Mutational analysis of a minibinder against a Streptomyces filamentosus protein

Target, a UDP binding domain-containing protein from Streptomyces filamentosus: MDVNDLQPRRAIARLKEELGGLRGRRIALLGLTFKAGTDDMREAPSAIIASRLVSEGAELTGWDPMARLRDEAPWNRLERAKTVIEAVTGCDAAMIVTEWPMLTEVDWASAASVMKTPFLFDGRNLLDPPLLQKHGFTYMSVGRATVRPGTTPSTAMLFSPEAASSSPH

Starting design, a 65-residue minibinder: SESDERLVDIIYEVMAKEGGEPPDEDDKRSLRRLVKKMSKERKEAIFERAARYLEEEEEEEEEEN

The predicted pose of the binder on its target:
Amino acid sequence: MDVNDLQPRRAIARLKEELGGLRGRRIALLGLTFKAGTDDMREAPSAIIASRLVSEGAELTGWDPMARLRDEAPWNRLERAKTVIEAVTGCDAAMIVTEWPMLTEVDWASAASVMKTPFLFDGRNLLDPPLLQKHGFTYMSVGRATVRPGTTPSTAMLFSPEAASSSPH
Amino acid sequence: SESDERLVDIIYEVMAKEGGEPPDEDDKRSLRRLVKKMSKERKEAIFERAARYLEEEEEEEEEEN
């Protein structure tokens, strides 16, 4: 198994943990086709991800320059956007599912400004983590540590070896 | 409501700054529907962030001139 491969079940579990649940969350799927440069939906991870997110009670938007979606589950529960900024507007999170190069050209500062929470799961390791961090995103990717905006806990310098080096109970 | 329309206007302005195809009246109508469904908390969070973003963009442009 390639550590850089998107695994829908694991990705959803990580997202659910970070958001504290998926019910009532608004989530954008960026990329819907199996592969960039194609309209092929067969075996696309997006279908599995969308079906699971809907079953967990999330609201979905989607963006893809080529996808042709059938009017059936899960796509009948997904609101399609013309642009990435439209797709992420009002969202609690976005997930990159297909590695469309256009996503590297998005104005991520603008995207952050219209999201409820600037949160991106990059399922294709397409983007530059420091850039997303600079624009205020919590940035998750495959097989790598989560990157977060600003981290200095100025008011809570409670020091304990356990608190400083591990997840306490 | 009046506060909802202010939020719609700010989001619309952010969308218009991005290159490519500018938003149209159908896009604004969709934004109104989306904003109407938002919780107060979601509206407030987005308004504050989007407004600050636009102010910062204006300040950077003034400093360059």

The site comprised two helical patches of the target, around I85 and E86 and from A109 to V114, together with neighbouring loops and strands. Charged target residues, including R26, K82, D92 and K116, accompanied an uncharged surface at T89 and V114. The binder laid its first helix across both patches, its second against K82, T89 and R26, and its third along the stretch from A109 to P118. All structures and binding outcomes described here were computed, and none was measured. Each variant was made from, and compared with, the best design at that point, termed the parent.

The mutation E18D was predicted to destabilize the complex severely. In the parent, E18 of the binder's first helix rested against target I85, whereas the variant could not be placed reliably on the target. Aspartate holds the same charge on a shorter arm, so it may have given up that packing while keeping its carboxylate unfavourably close to target D107.

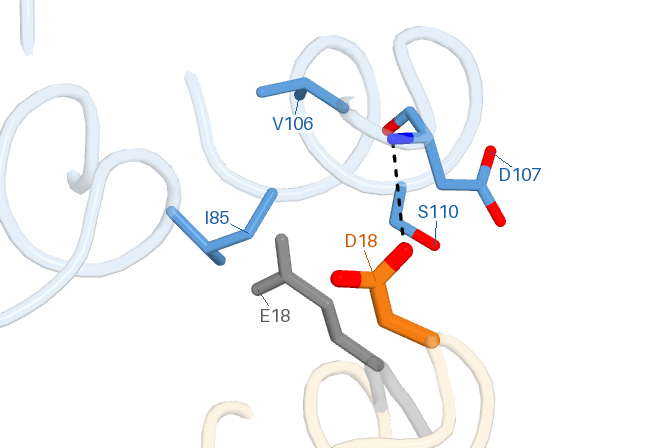
Binder mutation E18D near target I85, D107 and S110, with the old side chain in gray, the new one in orange and target residues in blue. Here and below, any dashes link polar atoms that lie close in one sampled model; a bond that most other predictions lack is treated as absent in the text.

R42Q, in the third helix, left predicted affinity essentially unchanged, and the parent was kept. The arginine had formed a salt bridge with target D92 and a hydrogen bond to the backbone of target G90. Glutamine lost both but still lay against target K116. Shifts elsewhere, including a new salt bridge from binder K37 to target E59, may have compensated.

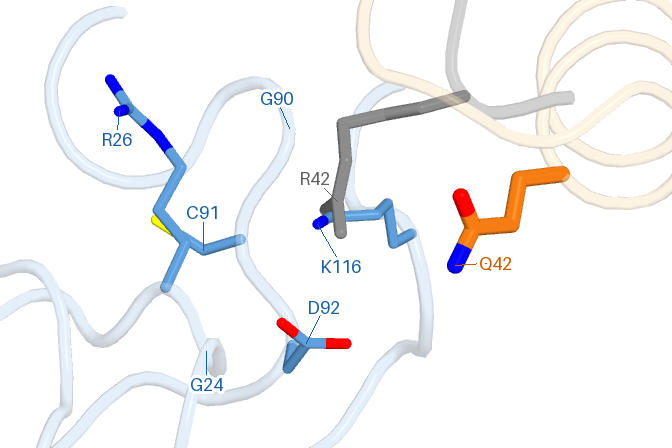
R42Q beside target G90, D92 and K116.

For D27N + L31V + E41Q, predicted affinity was far lower, and no dependable binding mode emerged. The two amides removed the charges that had paired binder D27 with target K82 and binder E41 with target K116, while L31 had only grazed target T89. Loss of the salt bridges was a plausible cause, although the three mutations were not separated.

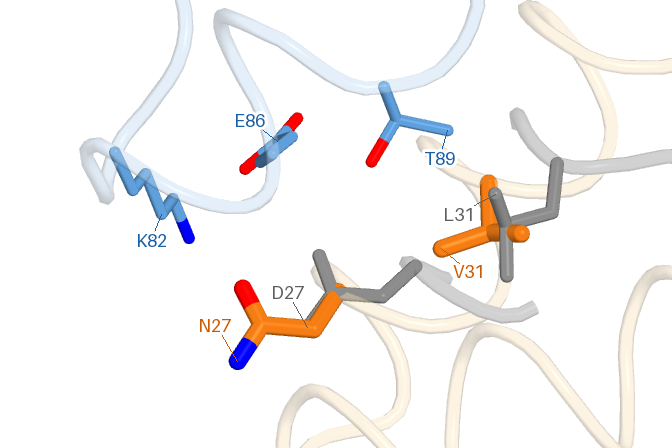
D27N and L31V with target K82, E86 and T89.

G20E was predicted to be damaging. Neither residue at this binder loop position made a persistent contact with the target, though binder E41 lost its packing against target K116. The contacts offered little explanation; the loop may have depended on the conformational freedom of glycine.

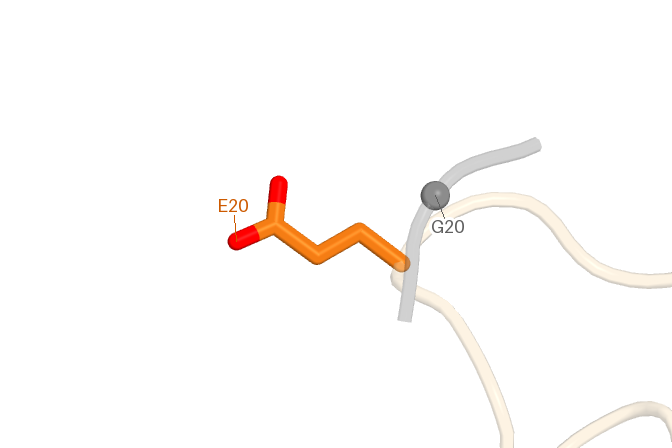
G20E, with the old binder laid onto the new pose and no target residue near enough to draw.

The combination L31A + R42A + A50L was predicted to destabilize the complex greatly, and its position on the target became uncertain. Alanine could not reproduce the contacts of binder R42 with target G90, D92 and K116, and it also shortened the side chain at position 31. Binder A50 had been close enough to target S113 for a hydrogen bond between backbones, so leucine may have lacked room. Any of these changes could have contributed.

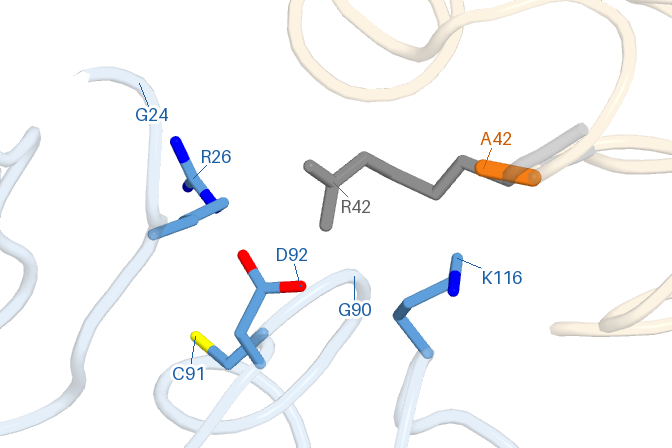
R42A near target G90, D92 and K116, with the variant laid onto the parent's pose.

Predicted affinity fell sharply with I46N. This isoleucine in the third helix had nestled against target V114, M115 and K116, and with asparagine no convincing complex was obtained. An amide in such a sheltered position would probably have shed water without finding replacement hydrogen bonds, while supplying less nonpolar surface.

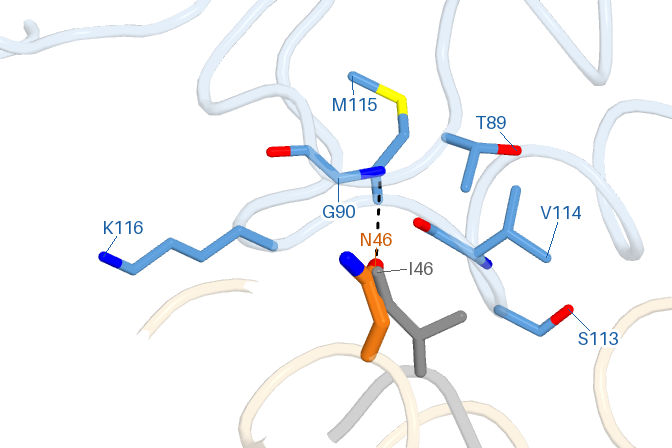
I46N facing target V114, M115 and K116.

I11R, in the first helix, was predicted to be highly damaging. The isoleucine had covered target T89 and V114, whose methyl groups suit an aliphatic partner. The variant had no well-defined placement, suggesting that this patch could not accommodate a long, charged side chain.

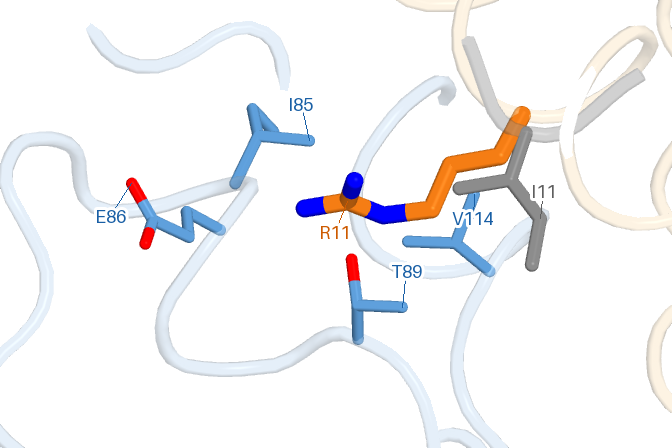
I11R near target T89 and V114, with the variant superposed on the parent's pose.

With R42Y, predicted affinity was much lower, and the bound arrangement was unresolved. Losing the arginine's bonds to target G90 and D92 seemed an insufficient explanation, because glutamine had lost them without a net penalty. More likely, the rigid ring fitted poorly beside target K116, where both flexible side chains had been accommodated.

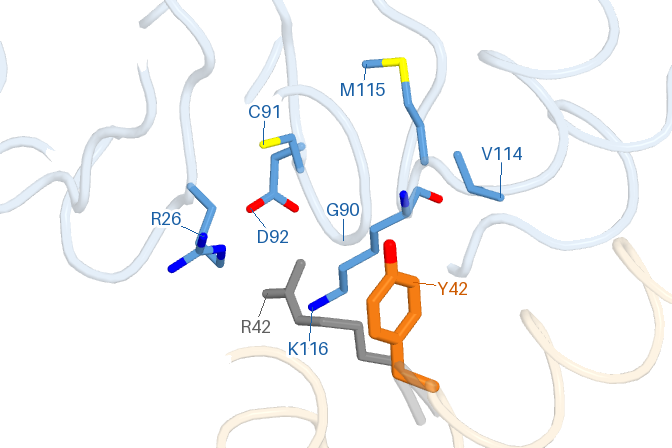
R42Y among target R26, G90, D92 and K116.

I46E was predicted to destabilize the complex strongly. No reliable contacts could be assigned to the glutamate, which replaced a hydrocarbon side chain lying on target V114, M115 and K116. The nearby lysine apparently could not offset the cost of burying a carboxylate. Together with I46N, this pointed to a need for nonpolar character at binder position 46.

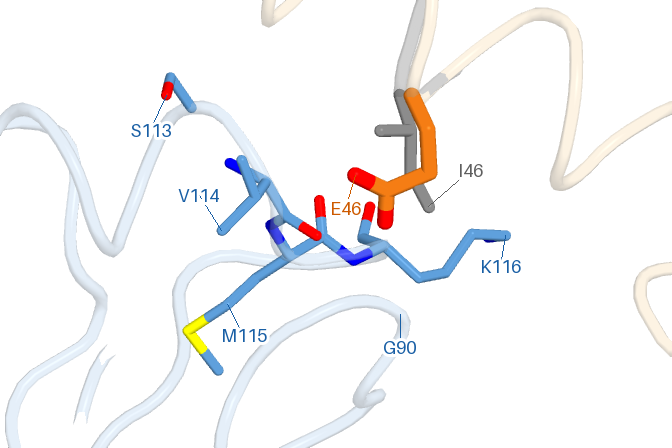
I46E near target V114, M115 and K116, with the variant laid onto the parent's pose.

E18S was predicted to be advantageous, and this variant became the parent. Where glutamate had leaned on target I85, serine only brushed target I85, D107 and S110, so added packing did not explain the gain. Removal of a negative charge near D107 may have done so. That reading also fitted E18D, which shortened the side chain but retained the charge.

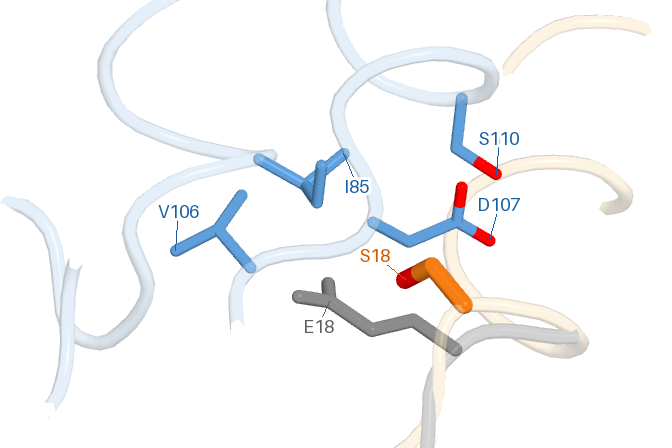
E18S with target I85, D107 and S110.

On this background, L34K + E41P + R49S gave a far lower predicted affinity and no trustworthy placement. Binder L34 had contacted target R26 and T89, so lysine could have met charge repulsion. Proline replaced a glutamate touching target K116 and constrained the start of the third helix. Serine was probably too short to reach the target backbone to which binder R49 had hydrogen bonded. Their separate effects remained unknown.

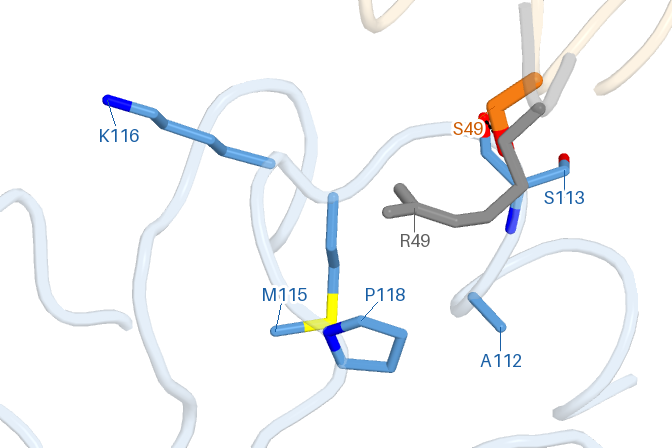
R49S beside target S113, M115, K116 and P118.

L31I + A45M + I46D was predicted to be severely damaging, and the model did not settle on a clear interface. In the parent, binder L31 had skimmed target T89, A45 had touched target K116, and I46 had fitted against target G90, V114, M115 and K116. The earlier polar substitutions at position 46 made aspartate the leading suspect, but the other two mutations could not be cleared.

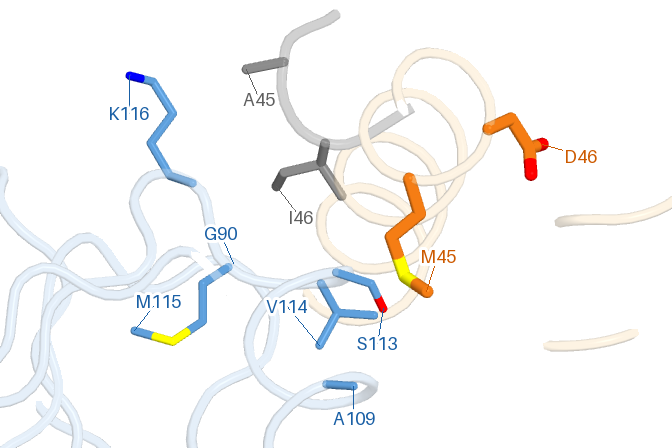
I46D and A45M near target V114, M115 and K116, with the variant superposed on the parent's pose.

Y53H raised predicted affinity and was carried forward with E18S. Histidine at this third-helix position preserved the tyrosine's packing against target A109, S110 and S113, as well as its hydrogen bond to S110. Binder R49 gained a hydrogen bond to the backbone of target A112, although binder E57 came near the similarly charged target D107. The smaller ring may have let the helix seat more favourably while serving the same purpose.

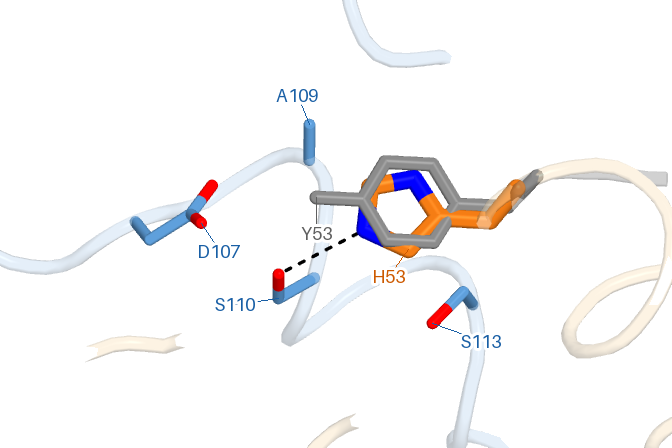
Y53H against target A109, S110 and S113.

L34I + A45I + I46V was predicted to stabilize the complex, and all three mutations entered the parent. Binder residue 34 exchanged target R26 for E86 while retaining T89. I45 rested on target K116, which alanine had scarcely reached, and V46 kept only V114 from the isoleucine's target partners. The two neighbours thus appeared to share a surface previously covered mainly by one.

Elsewhere, binder K37 gained a salt bridge to target E79, binder S18 settled against target D107, and binder M15 traded target T89 for I85. Binder R49 lost its hydrogen bond to the backbone of target K116. With changes so widely distributed, the gain could not be assigned to one mutation.

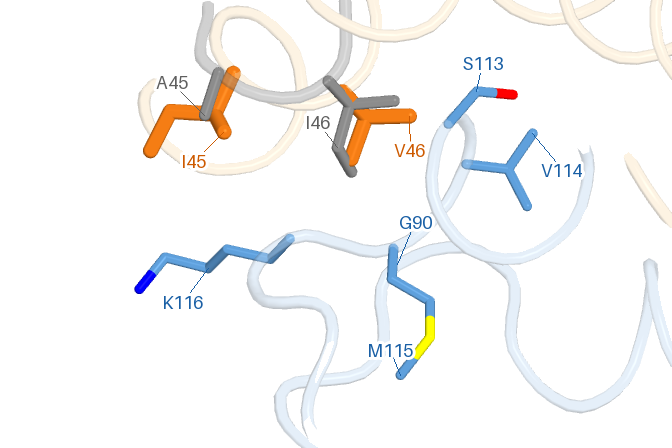
I46V and A45I with target V114, M115 and K116.

S3A + K17V + E61A was predicted to be tolerated, with no clear gain, so the parent was retained. Binder positions 3 and 61 had no lasting contact with the target before or after, and both lysine and valine at position 17 only grazed target D107. The neutral result was consistent with their peripheral locations.

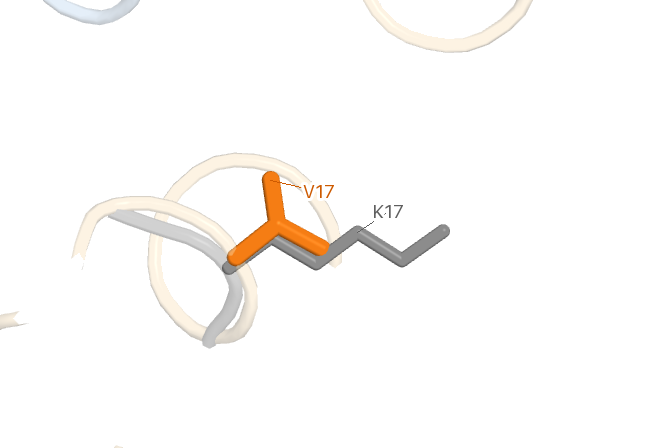
K17V, with no target residue close enough to be drawn.

M15F lowered predicted affinity greatly and was not adopted. Phenylalanine in the first helix contacted target I85 and E86 just as methionine had, and binder V46 even gained a contact with target K116. The contacts therefore did not explain the loss, though a rigid ring may have conformed to this surface less well than a flexible chain.

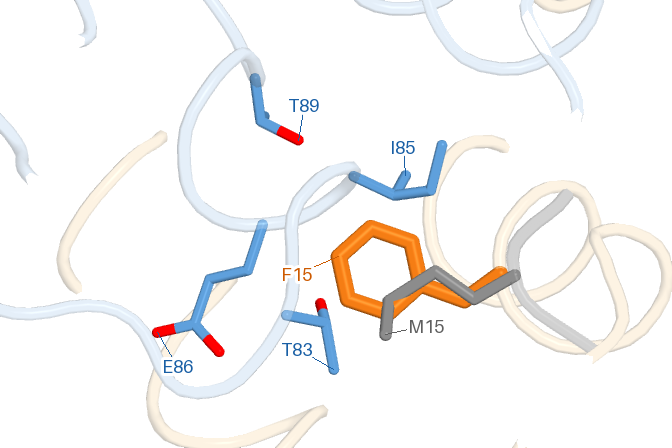
M15F beside target I85, E86 and T89.

The best design overall carried E18S + L34I + A45I + I46V + Y53H. Its predicted affinity was far higher than that of the starting design, and its interface was modelled with confidence.

Final sequence: SESDERLVDIIYEVMAKSGGEPPDEDDKRSLRRIVKKMSKERKEIVFERAARHLEEEEEEEEEEN

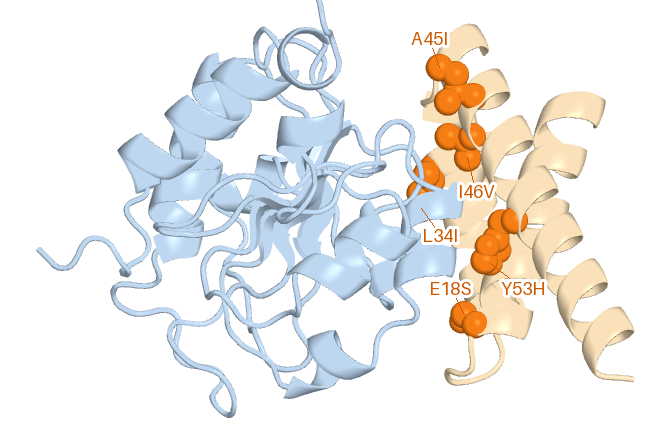
The final complex, with the target in pale blue, the binder in pale orange and the side chains that differ from the start as orange spheres.

Taken together, the predictions favoured an aliphatic centre, with binder I11, V14, M15, I34, M38 and V46 covering the target surface around I85, T89 and V114, and binder I45 lying against target K116. Along the third helix, they favoured a flexible polar residue at position 42, either arginine or glutamine, and a compact hydrogen-bonding ring at 53. The best design also kept R49 and the small A50 bonded to the target backbone, and at the rim it paired binder D24 and D27 with target K82 and binder R33 and K37 with target E79, although none of these residues was tested alone. At binder position 18, near target D107, small, neutral serine was preferred to either acid. The changes to avoid, according to the predictions, were arginine at 11, polar or acidic residues at 46, aromatic rings at 15 and 42, aspartate at 18, and glutamate in place of the loop glycine at 20.